# Design of a minibinder against V/A-type H+-transporting ATPase subunit F from Marimonas

Target sequence: MQEILFIGDEVTAAGFRLAGVDTRVAAPGEAAELVTAEMPQRRVILLTTELGQALPKAVMDRLQQSAEPVVVFLPDLPGRAGALDLEARVRRELGIEGDG

Starting binder sequence: MSEEISEREKRLRERIREKMLEKFEDFFRFAIEKFAEYKDEDPEVREELEENIKNSEPGKDLQKFLRDMLEEVLEMRKEEEDEKKEKKEE

The two are predicted to dock like this:
């Protein structure tokens, strides 16, 4: 599903990748350049709230005003519900070796 | 006048986010259980497993939701633009 891009943490990206969604893992300092570069090519961008909080105001304003791509902000799933066991299990079962 | 997201769109996006989280969690748990069943498989078997997970009912449900979500937001924005044009003509 090339029309949709997820940008966020490694664990969440692994899940979307298994669903057939294009994904990019990015640190907060990388997000603005990556989002800006992908906007002309995507119809939907899924972005974690953590990365959204790191965006310059000008970039955030562009995302919020954009008709295409539609930008949807998602909370970081593994870290928000106290699901440390879920995150550890995901890393083990999916072979993700982030030491973060 | 700045182009702010309408209250209607804000509520739609919030509802979409909540549903997205539910469907993503369901799909992710389904995928984890499937990987746990086939631990220690060679790369060809793993690649086939990933394809089967993507084409599973939970996988198809999430993919359909993602497509429907996009169409819903775009349709709402089109309706709001049409309403603004009609209001100016009246």
């Amino acid at each position: 599903m090339q029309e949709i891009l997820f940008i966020g943490d490694e664990v969440t990206a692994a899940g979307f990748r298994l669903a057939g969604v294009d994904t990019r893992v990015a640190a907060p300092g990388e997000a603005a350049e990556l989002v800006t570069a992908e906007m002309p090519q995507r119809r939907v961008i899924l972005l974690t709230t953590e990365l959204g909080q790191a965006l310059p105001k000008a970039v955030m304003d562009r995302l919020q005003q954009s008709a295409e791509p539609v930008v949807v902000f998602l909370p970081d799933l593994p870290g928000r519900a106290g699901a440390l066991d879920l995150e550890a299990r995901v890393r083990r079962e999916l072979g993700i070796e982030g030491d973060g | 006048m700045s182009e702010e997201i309408s209250e209607r769109e804000k509520r739609l996006r919030e509802r979409i986010r909540e549903k997205m989280l539910e469907k993503f969690e369901d799909f992710f748990r389904f995928a984890i259980e499937k990987f746990a069943e086939y631990k220690d498989e060679d790369p060809e078997v793993r690649e086939e497993l990933e394809e089967n997970i993507k084409n599973s009912e939970p996988g198809k449900d999430l993919q359909k939701f993602l497509r429907d979500m996009l169409e819903e937001v775009l349709e709402m924005r089109k309706e709001e633009e049409d309403e603004k044009k009609e209001k100016k003509e009246e």

All structures and binding outcomes here are computer predictions, not measurements.

Candidate 1. The model suggested that F28V, Q63K and L70Y together raised affinity above that of the starting binder. In binder helix 1, F28 had touched target V11, G15, V90 and L94, whereas the smaller valine touched L86. In helix 3, K63 lost the glutamine's hydrogen bond to the target A19 backbone. Y70 kept the leucine's contacts with target R43 and V44, reached V70 and hydrogen-bonded to E68. No change could be credited alone, and all three were carried into the parent, meaning the best design so far.

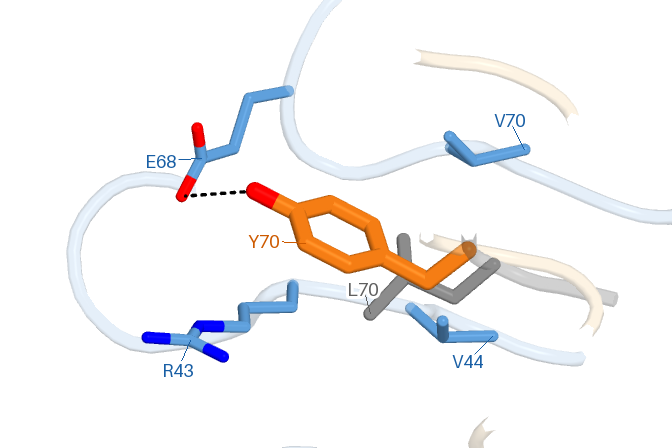
L70Y beside target R43, V44, E68 and V70, with the old side chain gray, the new one orange and target residues blue. Throughout, dashed lines are the polar contacts of just the one model drawn; some don't hold up in repeat predictions, and the text doesn't count them.

Candidate 2. L21G probably left the binder holding the target about as tightly as the parent did. The helix 1 leucine had rested against target L74, P75 and R80, and glycine made no lasting contact. That packing appeared dispensable, but the parent was kept.

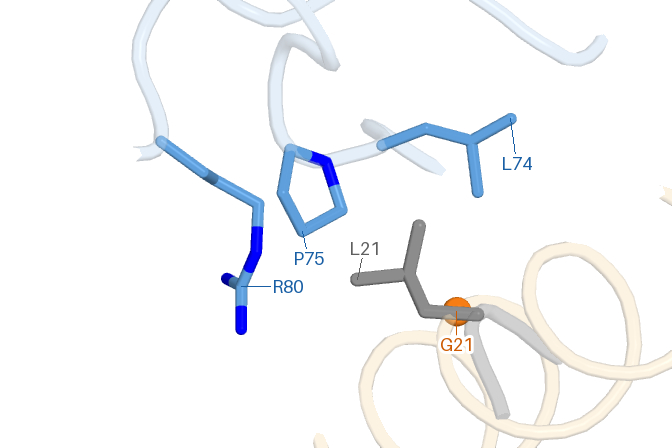
L21G near target L74, P75 and R80.

Candidate 3. With S2A, L62F and K63F, the complex was likely far looser than the parent's. S2, in the N-terminal loop, had only grazed target Q65, while L62 and K63 in helix 3 lay lightly against target A19, with K63 also near M1. The model could not place the variant reliably. Adjacent aromatic rings may have crowded this spot, though no change was isolated.

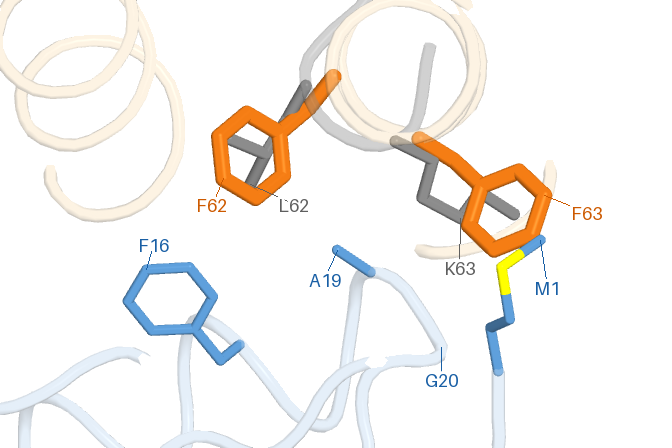
L62F and K63F near target M1, F16, A19 and G20.

Candidate 4. After E25Y, predicted affinity was about level with the parent's. In helix 1, the glutamate's salt bridge to target R80 gave way to tyrosine packing against target L77 and L86, while binder F24 lost touch with L77. The gains and losses may have cancelled, and E25 stayed.

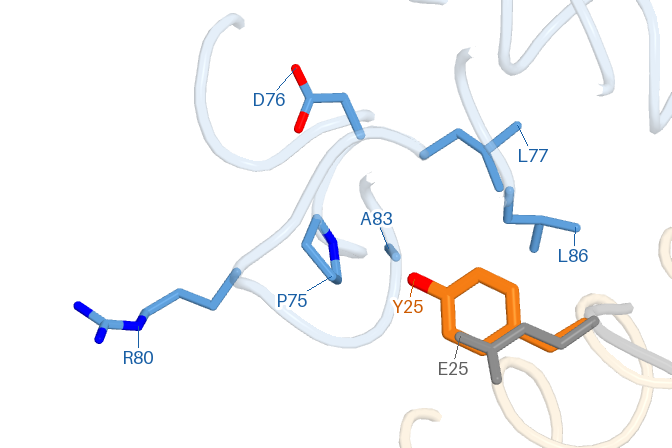
E25Y near target P75, L77, R80 and L86.

Candidate 5. The model suggested that M69I raised affinity greatly. The helix 3 methionine had touched V44 and V72 on the target's strands, and isoleucine kept both and added V70. Binder Y70 gave up target V44 and V70, and binder M20 moved from target V72 to F16. A compact, branched side chain plausibly fitted this valine-rich surface better than a flexible one. This candidate became the parent.

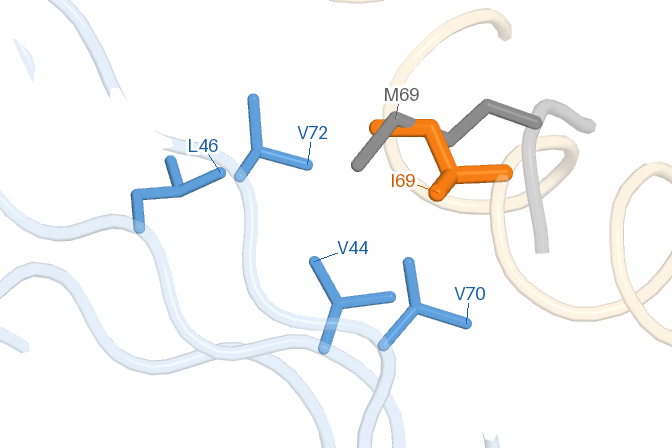
M69I against target V44, L46, V70 and V72.

Candidate 6. S6L, F24L and K54M probably left the binder holding the target far less tightly. S6, in the N-terminal loop, had made no lasting contact, and K54 in helix 2 had touched target A19. F24 in helix 1 had spanned target T12, G15, F16 and L77. No dependable complex emerged. Losing the broad ring was a plausible cause, but could not be separated from the other changes.

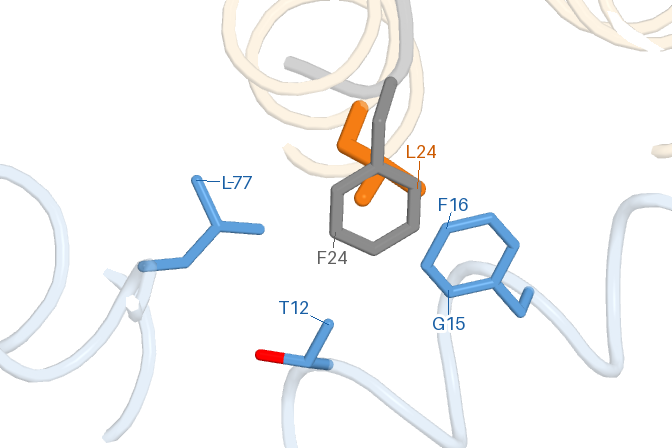
F24L near target T12, G15, F16 and L77.

Candidate 7. With L62F alone, the complex was likely looser than the parent's. The leucine had barely reached target A19, and the ring packed against both F16 and A19. Further along helix 3, however, binder L66 lost target L46 and binder I69 lost target V70. The added bulk may have disturbed more useful packing on the strands.

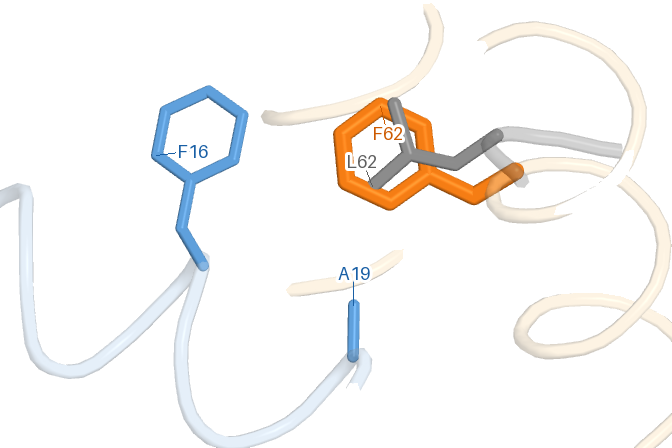
L62F beside target F16 and A19.

Candidate 8. After Y70L, which restored the starting residue, the binder showed a large predicted loss of affinity. Leucine still touched target R43 but lost the packing and hydrogen bond with E68. The binder shifted on the target, and its E25 lost the salt bridge to target R80. Tyrosine, with its long reach and polar tip, seemed to anchor helix 3 at these charged loop residues.

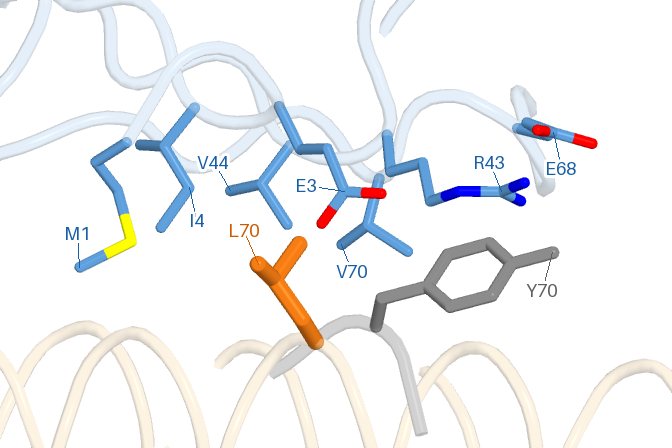
Y70L near target R43, V44, E68 and V70.

Candidate 9. The model suggested that F24L, V73I and K84R lowered affinity. L24 kept target G15, F16 and L77 but no longer reached T12. In helix 3, I73 kept target V70 but lost A67, and neither residue at 84 made a lasting contact. Binder I69 also lost target V70 and V72. Poorer packing in either helix could have been responsible.

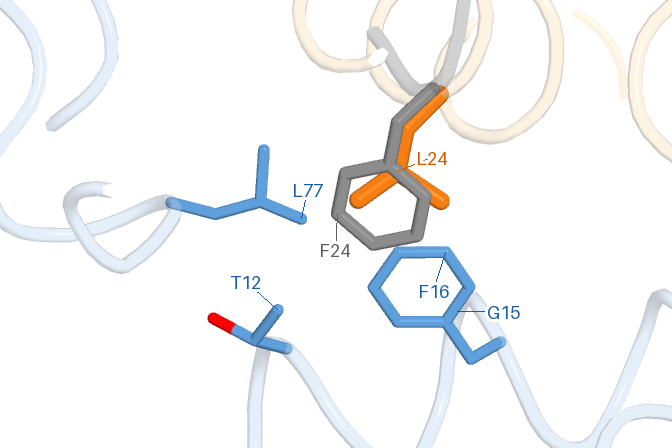
F24L against target T12, G15, F16 and L77.

Candidate 10. I32Q probably left the binder holding the target far less tightly. The helix 1 isoleucine had nestled against L86, R89, V90 and E93 on a target helix, and with glutamine the model found no reliable placement. A polar amide was presumably a poor match for leucine, valine and the greasy stems of the charged residues.

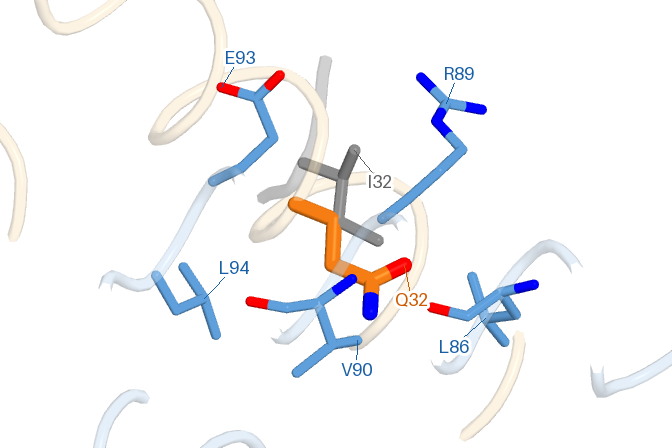
I32Q, overlaid on the parent's pose, near target L86, R89, V90, E93 and L94.

Candidate 11. With L74M, the complex was likely about as tight as the parent's. The helix 3 leucine had made no lasting contact, and the longer methionine reached target A67. This small peripheral contact apparently added little, and L74 stayed.

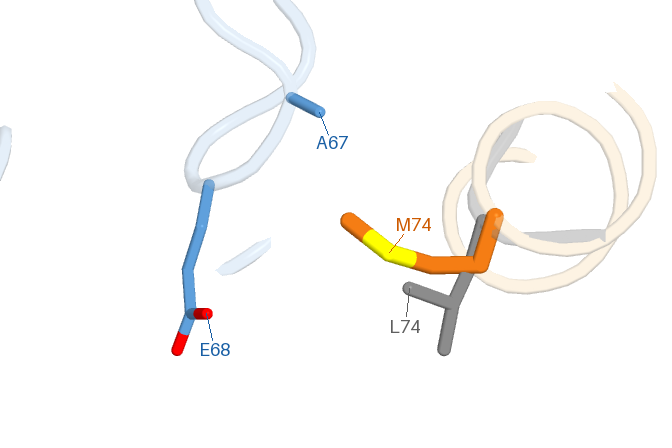
L74M near target A67 and E68.

Candidate 12. After E9I, the binder showed a large predicted loss of affinity. Neither side chain at this helix 1 position steadily touched the target. Binder R13 gained hydrogen bonds to the backbone of target L63 and Q64, while binder I69 lost target V44 and V72. The effect seemed indirect, and the contacts did not explain how it arose.

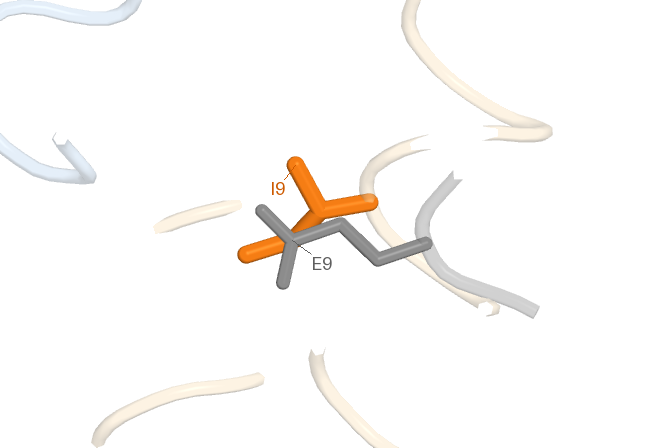
E9I, with no target residue close enough to be drawn.

Candidate 13. The model suggested that E33P, F35E and Y70F lowered affinity greatly. In helix 1, position 33 only brushed target R89 before and after, but proline can distort a helix. F35 had packed against target L18, E93 and L94, whereas glutamate scarcely touched L18 and risked repelling E93. F70 touched target R43 and V44 but, lacking the hydroxyl, lost the hydrogen bond to E68. Any of these could have contributed.

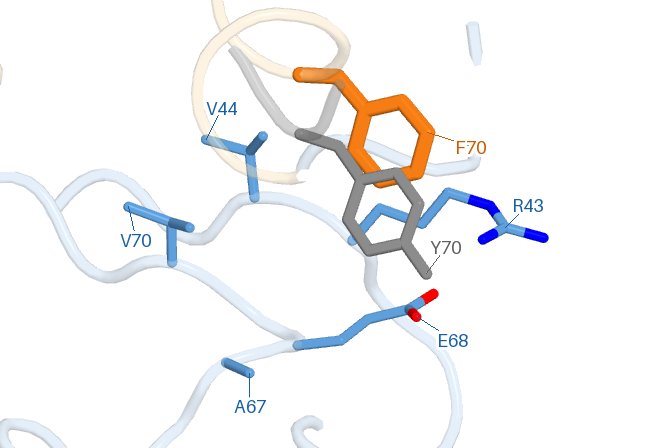
Y70F near target R43, V44, E68 and V70.

Candidate 14. I32M, F35T and R77K probably left the binder holding the target far less tightly, and no trustworthy complex was obtained. I32 and F35 had together covered target L18 and the helix from L86 to L94. R77 in helix 3 had touched target A67 and hydrogen-bonded to the Q65 backbone. Flexible methionine, small threonine and shorter lysine may each have fitted less well.

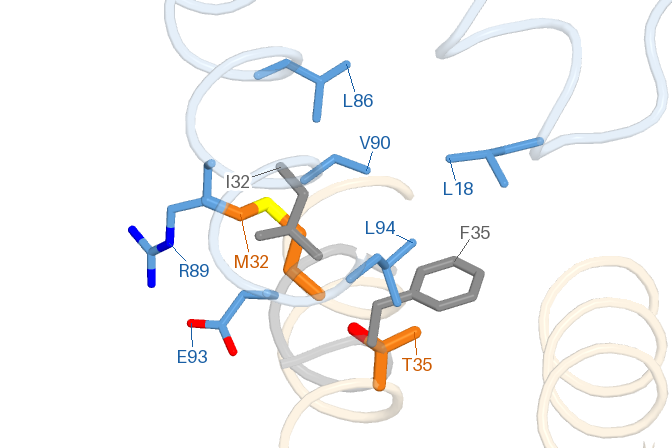
I32M and F35T near target L18, L86, R89, V90, E93 and L94.

Candidate 15. With R13M, the complex was likely looser than the parent's. The helix 1 arginine had hydrogen-bonded to the backbone of target S66, and methionine instead packed against target V70 and V72. Binder R77 switched from the target Q65 backbone to that of S66. The new hydrophobic contacts apparently did not make up for losing a hydrogen-bond donor beside this loop.

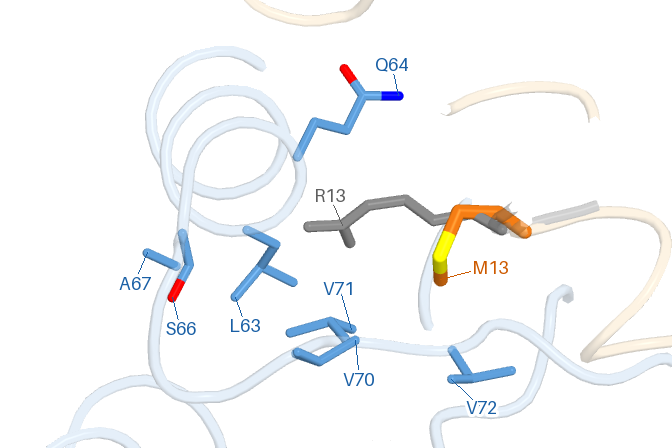
R13M near target S66, V70 and V72.

Candidate 16. After R13D, F35L and R67F, the binder showed a large predicted loss of affinity. Aspartate, short and unable to donate the arginine's hydrogen bond, made no lasting contact. L35 kept target E93 but lost L18 and L94. In helix 3, position 67 moved from target M1 to I4. The losses at 13 and 35 echoed earlier candidates, though their shares were unresolved.

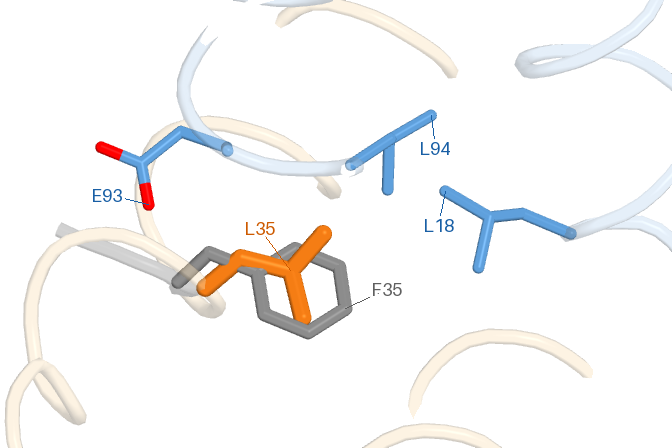
F35L near target L18, E93 and L94.

Candidate 17. The model suggested that E3Q, R29Q and I69K lowered affinity greatly. Position 3 in the N-terminal loop still only grazed target Q65, and position 29 in helix 1 remained marginal near target L86. K69 lost the isoleucine's packing against target V44, V70 and V72. A charge facing these valines was the likeliest cause, although it was not tested alone.

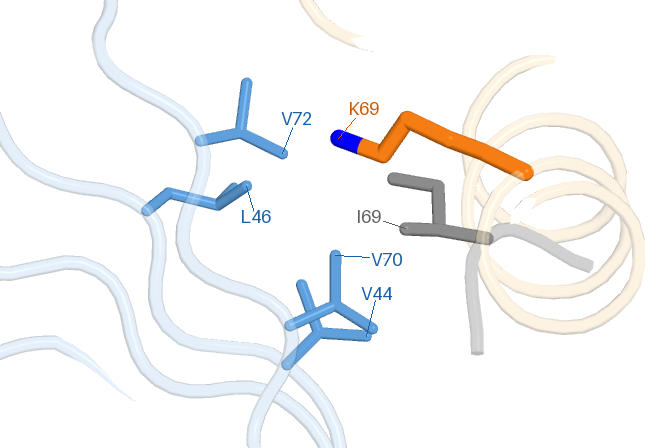
I69K near target V44, L46, V70 and V72.

The best design overall was candidate 5, which carried F28V, Q63K, M69I and L70Y and was predicted to bind far more tightly than the starting binder.

Final binder sequence: MSEEISEREKRLRERIREKMLEKFEDFVRFAIEKFAEYKDEDPEVREELEENIKNSEPGKDLKKFLRDIYEEVLEMRKEEEDEKKEKKEE

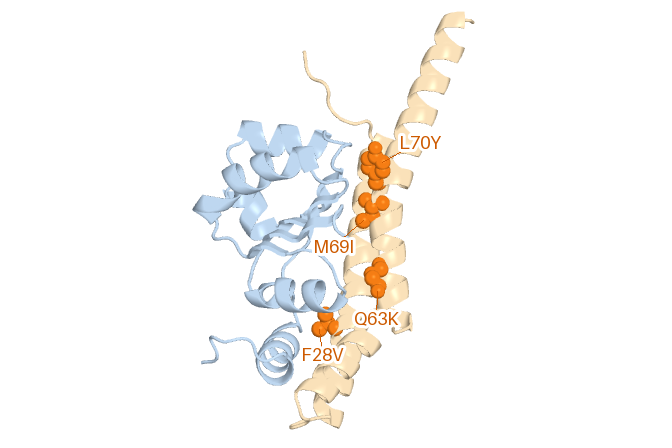
The final complex, with the target pale blue, the binder pale orange and side chains that differ from the start as orange spheres.

The predictions favored a binder with a few well-fitted hydrophobic side chains and polar anchors at the edges. Single changes gave the clearest support to branched I69 on target V44, V70 and V72, Y70 reaching target E68, nonpolar I32 against target L86 and V90, and R13 donating a hydrogen bond to the target S66 backbone. Large aromatic residues also seemed preferred at binder 24, over target T12, G15 and F16, and at 35, against target L18 and L94, although these were changed only in combinations.

The predictions disfavored polar or charged residues on the hydrophobic patches, phenylalanine at binder 62, and replacing binder E9 with isoleucine, despite its lack of direct contact. Binder positions 21, 25 and 74 tolerated the changes tried, with no predicted gain. Extra contacts at a changed residue were a poor guide on their own, since packing elsewhere often slipped in exchange.